Side-chain replacements in a minibinder against Transposase B

The starting design was a 63-residue minibinder with two helices, the second lying along a largely helical surface of Transposase B from Synechococcales. All structures and binding outcomes described here were computed predictions, not measurements.

Target sequence: MAYRLLRREGWTVNHKRVQRLWREEGLQRPTPRKQKRARPADGSVRRRRAEHPHQVWAMDFQFDATADGRRLKFLNVIDEHSRFCLAIRVGRRCKAKDVVAVLEELTSLYPAPAFIRSDNGPEFIAQALRDWCEASTTTSTAYIKPGSPWENGFAESFNGRFRDEFLNTELFTTAPEAQILADRWRWEYNSLRPHSALQGLTPLEAAQQGAAA

Starting design: ELEKLKRELREANRQMKRYKKLYYEAKAAGDPKAKKYFNKMTLYALEMFLLQFKIFKEEEKQQ

Predicted structure:
């Protein structure tokens, strides 16, 4: 597949949005309510954490709309070890075939993960992931059932940051334009954004470090 | 410059595909070299990502 170079045309259109971004800085989506986590009684359950890149990929969904109110669906794929954002797919719809297409593209570039998880997607997506894992005999990727003892929160943390830094600061005219803007944000996020959870590394640096051993 | 970056991207892609093939062949055979190929494939994919970012930034300058 040709890489993102085919999306250059939409980037040119985005100059008007950059100017609006500077003027609209005061608009924010409602902050998700803080939820107090129940503390386990001591006998704490230790949650599994991804130990290397491409061990666990998390898929999560976010929604927004174009300026004229048309629905946008964002499918985000994150590597849970490095926090690297592997993909952001934007469309008016997100069907099972679209999820599979993202997985096929990603596994054409990166080693297939040992595990795939999606905690907030509709059931048809969960079924598509299970079917893809079962059919993909050469990759040996397994689907993680909801509620499994894996540490959760990387994808939710990503989605909150994605909403605050990207969705709330951009005005989308079309889904293709939103895709190009999302590709730019993903590159900046992976390459320029230090994370305290990564001890100050960017996701790109963490991914490189994990693969150099 | 832009043409150099594009050449580097094509080379990184060729190497990534080479190590992808080696990785899955070694994995299927239970060959312990599979881990080395896994890492090489990953590093070339990340180099492609970085080069695409550099190409994007270079093209932005020319607008």
């Amino acid at each position: 597949m040709a890489y993102r170079l085919l999306r250059r045309e939409g980037w040119t259109v985005n100059h008007k949005r950059v100017q609006r971004l500077w003027r609209e800085e005061g608009l924010q989506r409602p902050t998700p309510r803080k939820q107090k986590r129940a503390r386990p009684a001591d006998g704490s359950v230790r949650r599994r954490r991804a130990e290397h890149p491409h061990q666990v990929w998390a898929m999560d969904f976010q929604f927004d709309a174009t300026a004229d109110g048309r629905r946008l669906k964002f499918l985000n794929v994150i590597d849970e070890h490095s926090r690297f954002c592997l993909a952001i797919r934007v469309g008016r719809r997100c069907k099972a075939k679209d999820v599979v297409a993202v997985l096929e593209e990603l596994t054409s570039l990166y080693p297939a993960p040992a595990f795939i998880r999606s905690d907030n997607g509709p059931e048809f997506i969960a079924q598509a992931l299970r079917d893809w894992c079962e059919a993909s005999t050469t990759t040996s990727t397994a689907y993680i059932k909801p509620g499994s003892p894996w540490e959760n929160g990387f994808a939710e943390s990503f989605n909150g940051r994605f909403r605050d830094e990207f969705l709330n600061t951009e005005l989308f005219t079309t889904a293709p334009e939103a895709q190009i803007l999302a590709d730019r944000w993903r590159w900046e996020y992976n390459s320029l954004r230090p994370h305290s959870a990564l001890q100050g590394l960017t996701p790109l640096e963490a991914a490189q470090q994990g693969a150099a051993a | 410059e832009l043409e150099k970056l594009k050449r580097e991207l094509r080379e990184a892609n060729r190497q990534m595909k080479r190590y992808k093939k080696l990785y899955y062949e070694a994995k299927a055979a239970g060959d312990p070299k599979a881990k080395k190929y896994f890492n090489k494939m990953t590093l070339y994919a990340l180099e492609m990502f970085l080069l695409q970012f550099k190409i994007f930034k270079e093209e932005e300058k020319q607008q």

On binder helix 2, Phe38, Met41 and Ala45 covered target Tyr110 and Pro111, while Leu46 nestled among target Phe84, Leu204, Ala207 and Gln208. Farther along, binder Phe49, Phe53 and Phe56 gathered around target Trp187. Helix 1 touched target Leu109 and made hydrogen bonds to the target backbone. Each design was built from and compared with the baseline, the best design up to that point.

Design 1. Gln52→Glu replaced a helix 2 residue that grazed target Trp187. The prediction was that this may render the binder more potent than the starting design. Glu52 also only grazed Trp187, so the contacts did not explain the gain. This design became the baseline.

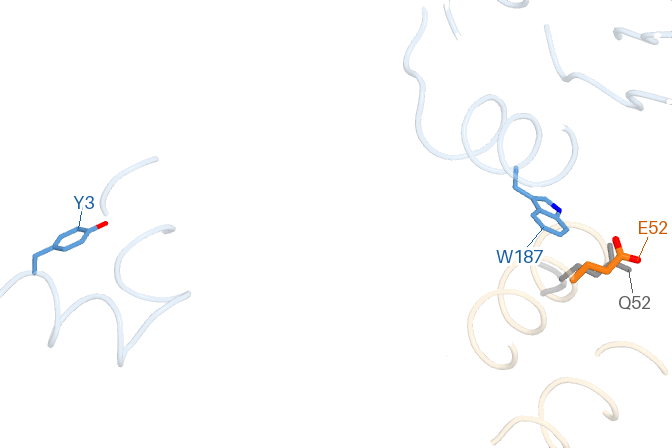
Gln52→Glu near target Tyr3 and Trp187, with the old side chain gray, the new one orange and target residues blue. Only one of the repeated predictions is pictured each time, with dashes for its possible hydrogen bonds; only those that persist from model to model count as bonds in the text.

Design 2. Met16→Arg, Met41→Trp and Phe49→Glu were combined. Met16 had touched target Leu109, Met41 target Tyr110 and Pro111, and Phe49 target Phe84, Arg186, Trp187 and Asn190. Seemingly, the variant's predicted affinity was higher than the baseline's. Arg16 and Trp41 preserved the earlier packing and added hydrogen bonds to the target backbone at Ser108 and Leu109, respectively. Glu49 stayed against Phe84, formed a salt bridge with Arg186 and hydrogen-bonded to Asn190. Binder Lys20 also gained a backbone hydrogen bond, while Tyr24 and Lys27 lost theirs. Adding polar pairing to existing packing plausibly helped, although no single replacement could be credited. All three were carried forward.

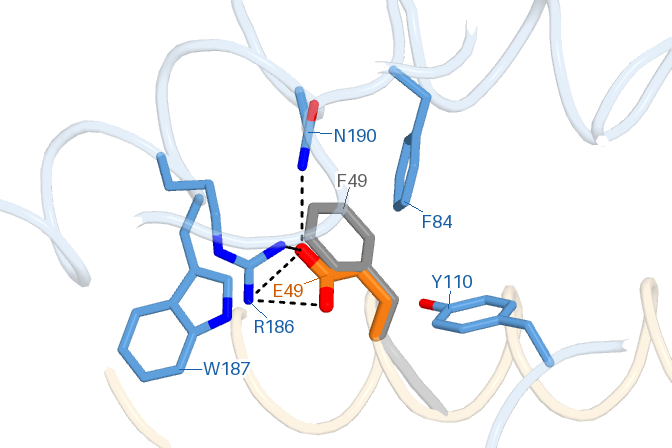
Phe49→Glu among target Phe84, Arg186, Trp187 and Asn190, with the old binder laid onto the new pose.

Design 3. Tyr24→Phe, Leu43→Arg and Leu50→Phe were made together. Tyr24 had brushed target Thr138 and Thr139, Leu43 had rested on target Gln208 and Ala211, and Leu50 on target Leu204. Versus the baseline, the modelled variant was probably the weaker binder. Phe24 brushed only Thr138, Arg43 retained only Ala211, and Phe50 still met Leu204. Reduced packing at position 43 may have contributed, but it was not tested alone.

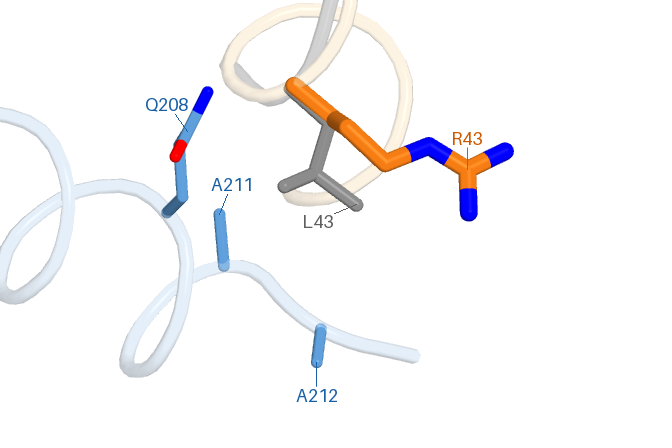
Leu43→Arg beside target Gln208, Ala211 and Ala212.

Design 4. Lys20→Arg altered a helix 1 residue hydrogen-bonded to the backbone of target Ser108. Compared with the baseline, it produced roughly equivalent predicted binding. Arg20 kept that bond and added a salt bridge to target Glu25 as the binder shifted position. The cost of shedding water from both charges may have offset the new pairing. Lys20 was retained.

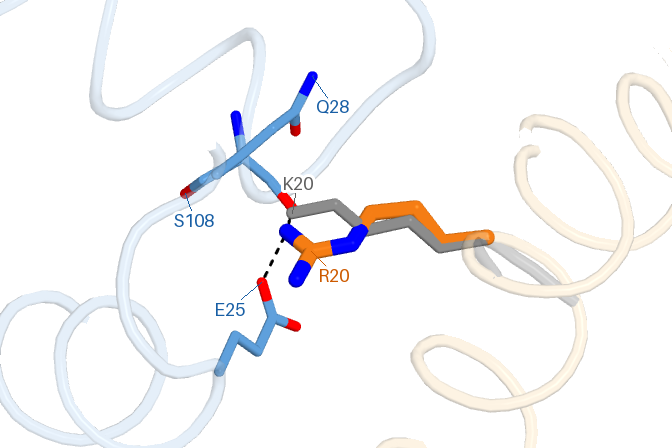
Lys20→Arg with target Glu25, Gln28 and Ser108, the old binder superposed on the new pose.

Design 5. The replacements were Phe38→Gln, Leu46→Arg and Glu60→Asp. Phe38 had covered target Pro111, Glu60 had skimmed target Arg184, and Leu46 had sat among target Phe84, Tyr110, Leu204, Ala207 and Gln208. After these replacements, the computed affinity was far lower. Gln38 still met Pro111, but Arg46 lost Tyr110 and Gln208, Asp60 had no lasting partner, and binder Leu43 left target Ala211. Forcing a charge into the mostly hydrophobic site around position 46 was a likely cause, though not an isolated one.

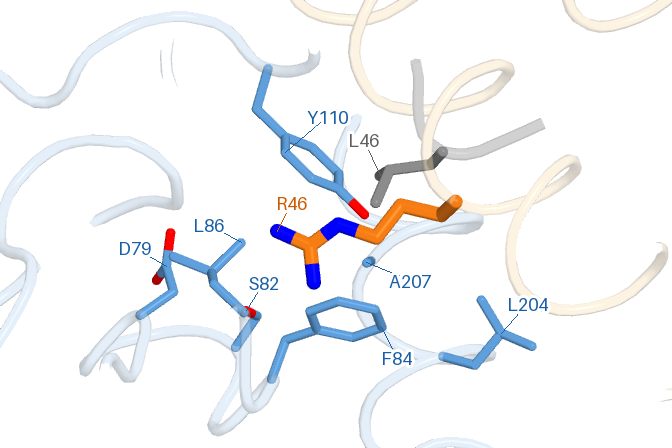
Leu46→Arg among target Phe84, Tyr110, Leu204 and Ala207.

Design 6. This design carried Ala45→Gln, Glu49→Gln and Glu52→Met. Ala45 had lain against target Tyr110, Glu49 had engaged target Phe84, Arg186 and Asn190, and Glu52 had touched target Trp187. In the prediction, the combination appeared to render the binder far less potent than the baseline. No reliable binding arrangement emerged, so new contacts could not be assigned. One possibility was that glutamine needed more room than the alanine site offered.

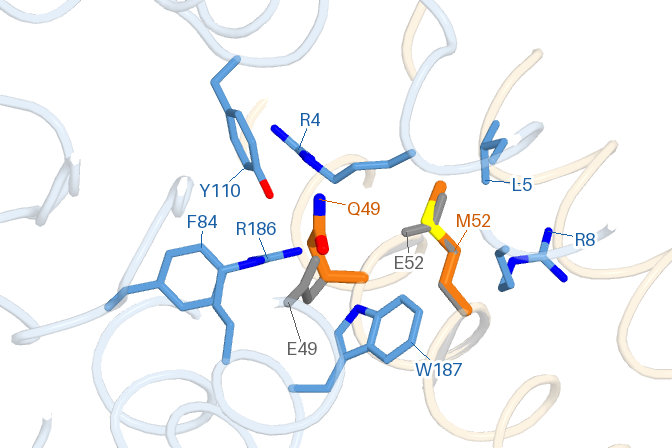
Glu49→Gln and Glu52→Met near target Phe84, Arg186 and Trp187, with the variant laid onto the earlier design's pose.

Design 7. Glu8→Gln removed a charge from a helix 1 position with no persistent target contact. Seemingly, the variant's predicted affinity was about the same as the baseline's. Gln8 likewise found no partner, consistent with a position outside the interface. The baseline was unchanged.

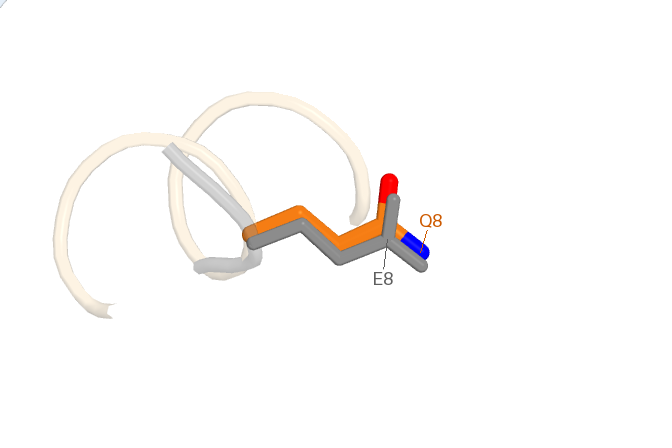
Glu8→Gln, with no target residue near enough to be drawn.

Design 8. Leu50→His replaced a residue resting on target Leu204. Versus the baseline, the variant was expected to be about as good a binder. His50 maintained the contact, suggesting that this site did not require an aliphatic side chain. Leu50 was kept.

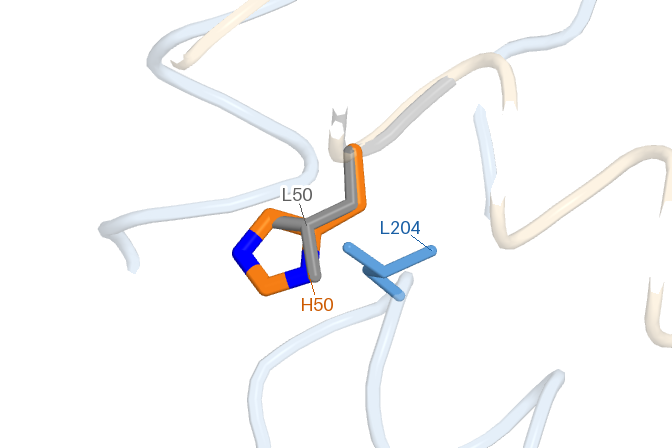
Leu50→His next to target Leu204.

Design 9. Leu46→Met changed the side chain seated among target Phe84, Tyr110, Leu204, Ala207 and Gln208. Compared with the baseline, it produced looser predicted binding. Met46 reached the same residues, while binder Glu49 lost its hydrogen bond to target Asn190 and binder Phe38 picked up target His54. Branched leucine may have fitted the site better than the more flexible methionine.

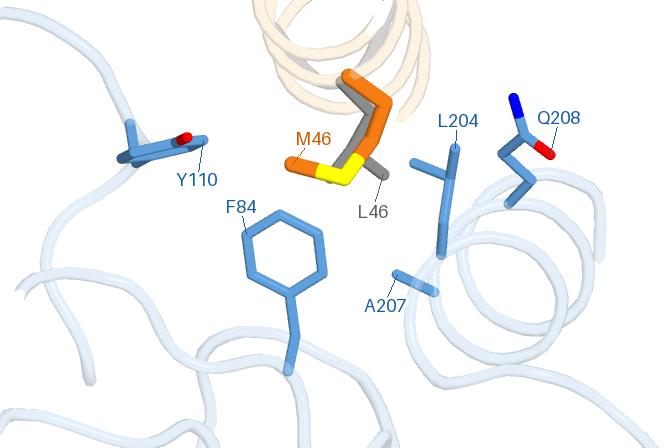
Leu46→Met among target Phe84, Tyr110, Leu204, Ala207 and Gln208.

Design 10. Glu52→Asn shortened and neutralized a side chain lying on target Trp187. After this replacement, the computed affinity was essentially the same. Asn52 remained on Trp187, binder Glu49 switched its hydrogen bond from target Asn190 to Trp187, and binder Lys57 approached the similarly charged target Arg184. A negative charge at position 52 thus seemed dispensable in this background. Glu52 stayed in the baseline.

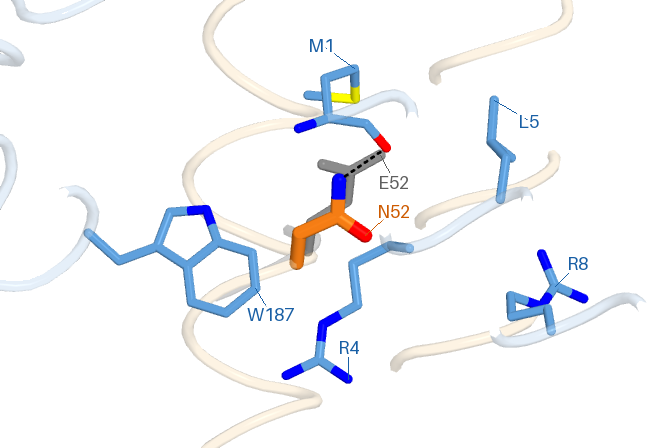
Glu52→Asn near target Arg4, Leu5, Arg8 and Trp187.

Design 11. Glu8→Gln was combined with Phe38→Met and Lys57→Leu. Of the old residues, only Phe38 had a consistent partner, target Pro111. The prediction indicated that these replacements may render the binder more potent than the baseline. Met38 also lay on Pro111, and neither Gln8 nor Leu57 steadily touched the target, leaving the gain unexplained by contacts. Because Glu8→Gln alone had been neutral, the other replacements or the combination probably mattered. All three were carried forward.

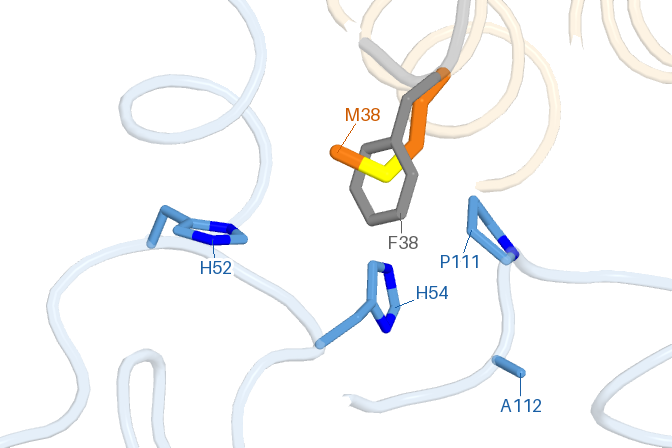
Phe38→Met beside target His52, His54, Pro111 and Ala112.

Design 12. Lys27→Glu, Ala45→Gln and Leu46→Ile were introduced. Lys27 had hydrogen-bonded to the backbone of target Thr138, Ala45 had met target Tyr110, and Leu46 target Phe84, Leu204, Ala207 and Gln208. The variant's predicted affinity was, it seemed, far below the baseline's. Glu27 lost the bond, Ile46 lost Ala207 and Gln208, and Gln45 lay against target Leu109 and Tyr110. Neighboring contacts also rearranged. Crowding at position 45, as suspected in design 6, may have compounded the other losses.

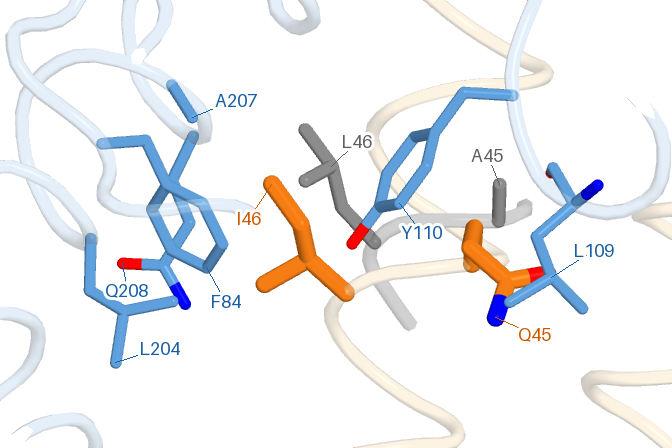
Leu46→Ile and Ala45→Gln with target Phe84, Leu109, Tyr110 and Leu204.

Design 13. Thr42→His, Glu47→Asp and Glu49→Gln came together. Thr42 had touched target His54 and Ala211, Glu47 had lacked a regular partner, and Glu49 had engaged target Phe84, Arg186 and Asn190. Versus the baseline, the modelled variant was probably an equally good binder. His42 met target Pro111 and Ala211, and Asp47 grazed target Gln208. Gln49 gave up the salt bridge but kept Phe84 and Asn190 and added target Trp187. The bridge therefore appeared nonessential, unless the other changes compensated. None of the replacements was kept.

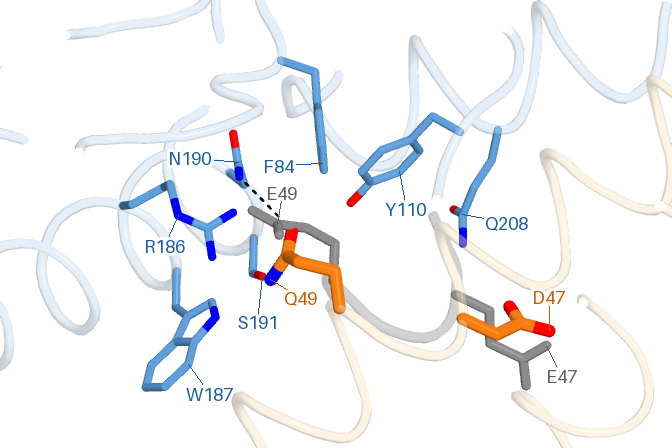
Glu49→Gln and Glu47→Asp with target Phe84, Arg186, Trp187, Asn190 and Gln208.

Design 14. The replacements were Met38→Thr, Asn39→Val and Gln63→Ala. Met38 had covered target Pro111, Asn39 had touched target Ala211, and the terminal Gln63 had packed against and hydrogen-bonded to target His15. After these changes, the predicted affinity was lower. Thr38 scarcely reached Pro111, Val39 added target Ala207, and Ala63 lost His15. The binder shifted, and its Lys20 bond to target Ser108 disappeared. Losses from the shorter side chains at positions 38 and 63 may have outweighed new hydrogen bonds from binder Arg16 and Thr42.

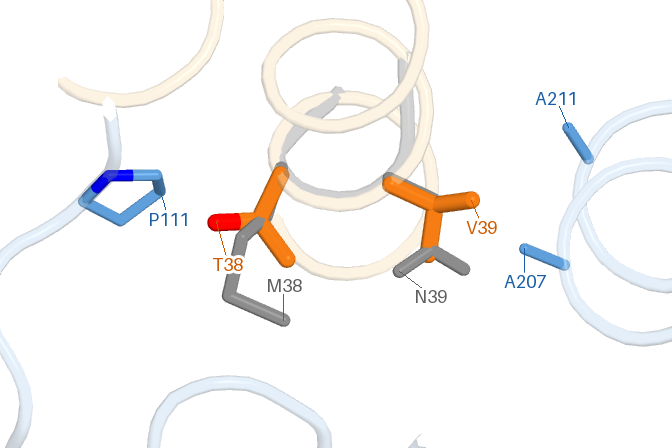
Asn39→Val and Met38→Thr near target Pro111, Ala207 and Ala211, with the old binder laid onto the new pose.

Design 15. Leu50→Val shortened the side chain resting on target Leu204. The prediction suggested that this may leave the binder about as potent as the baseline. Val50 still reached Leu204, which probably explained the tolerance. Binder Glu49 moved its hydrogen bond from target Asn190 to Trp187, and binder Phe53 left target Glu188. Leu50 was retained.

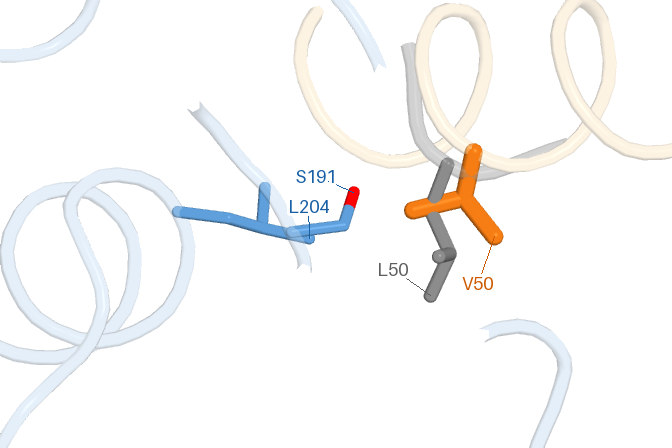
Leu50→Val beside target Ser191 and Leu204.

Design 11 was the best overall, with a confidently modelled interface and far better predicted binding than the start. It carried Glu8→Gln, Met16→Arg, Phe38→Met, Met41→Trp, Phe49→Glu, Gln52→Glu and Lys57→Leu.

Final design: ELEKLKRQLREANRQRKRYKKLYYEAKAAGDPKAKKYMNKWTLYALEMELLEFKIFLEEEKQQ

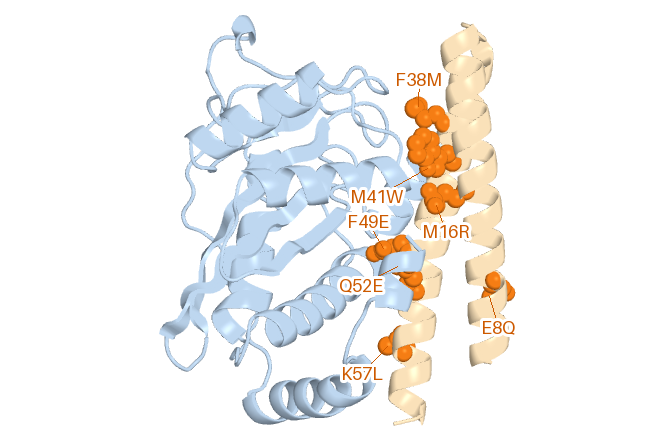
The final complex, with the target pale blue, the binder pale orange and side chains that differ from the start as orange spheres.

The predictions favored an interface carried by binder helix 2, with leucine at position 46 against target Phe84 and Leu204, and a small alanine at 45 against target Tyr110. As a group, they favored Arg16 and Trp41 bonding to the target backbone at Ser108 and Leu109, together with a polar residue at 49 facing target Arg186 and Asn190. Binder Met38 covered target Pro111, while Phe53 and Phe56, never varied, supplied aromatic packing on target Trp187. Binder position 50 accepted leucine, histidine or valine, and position 52 glutamate or asparagine. The predictions argued against replacing Leu46, even with methionine. They also disfavored combinations that enlarged Ala45, placed arginine at 43 or 46, or shortened the side chains at 38 and 63.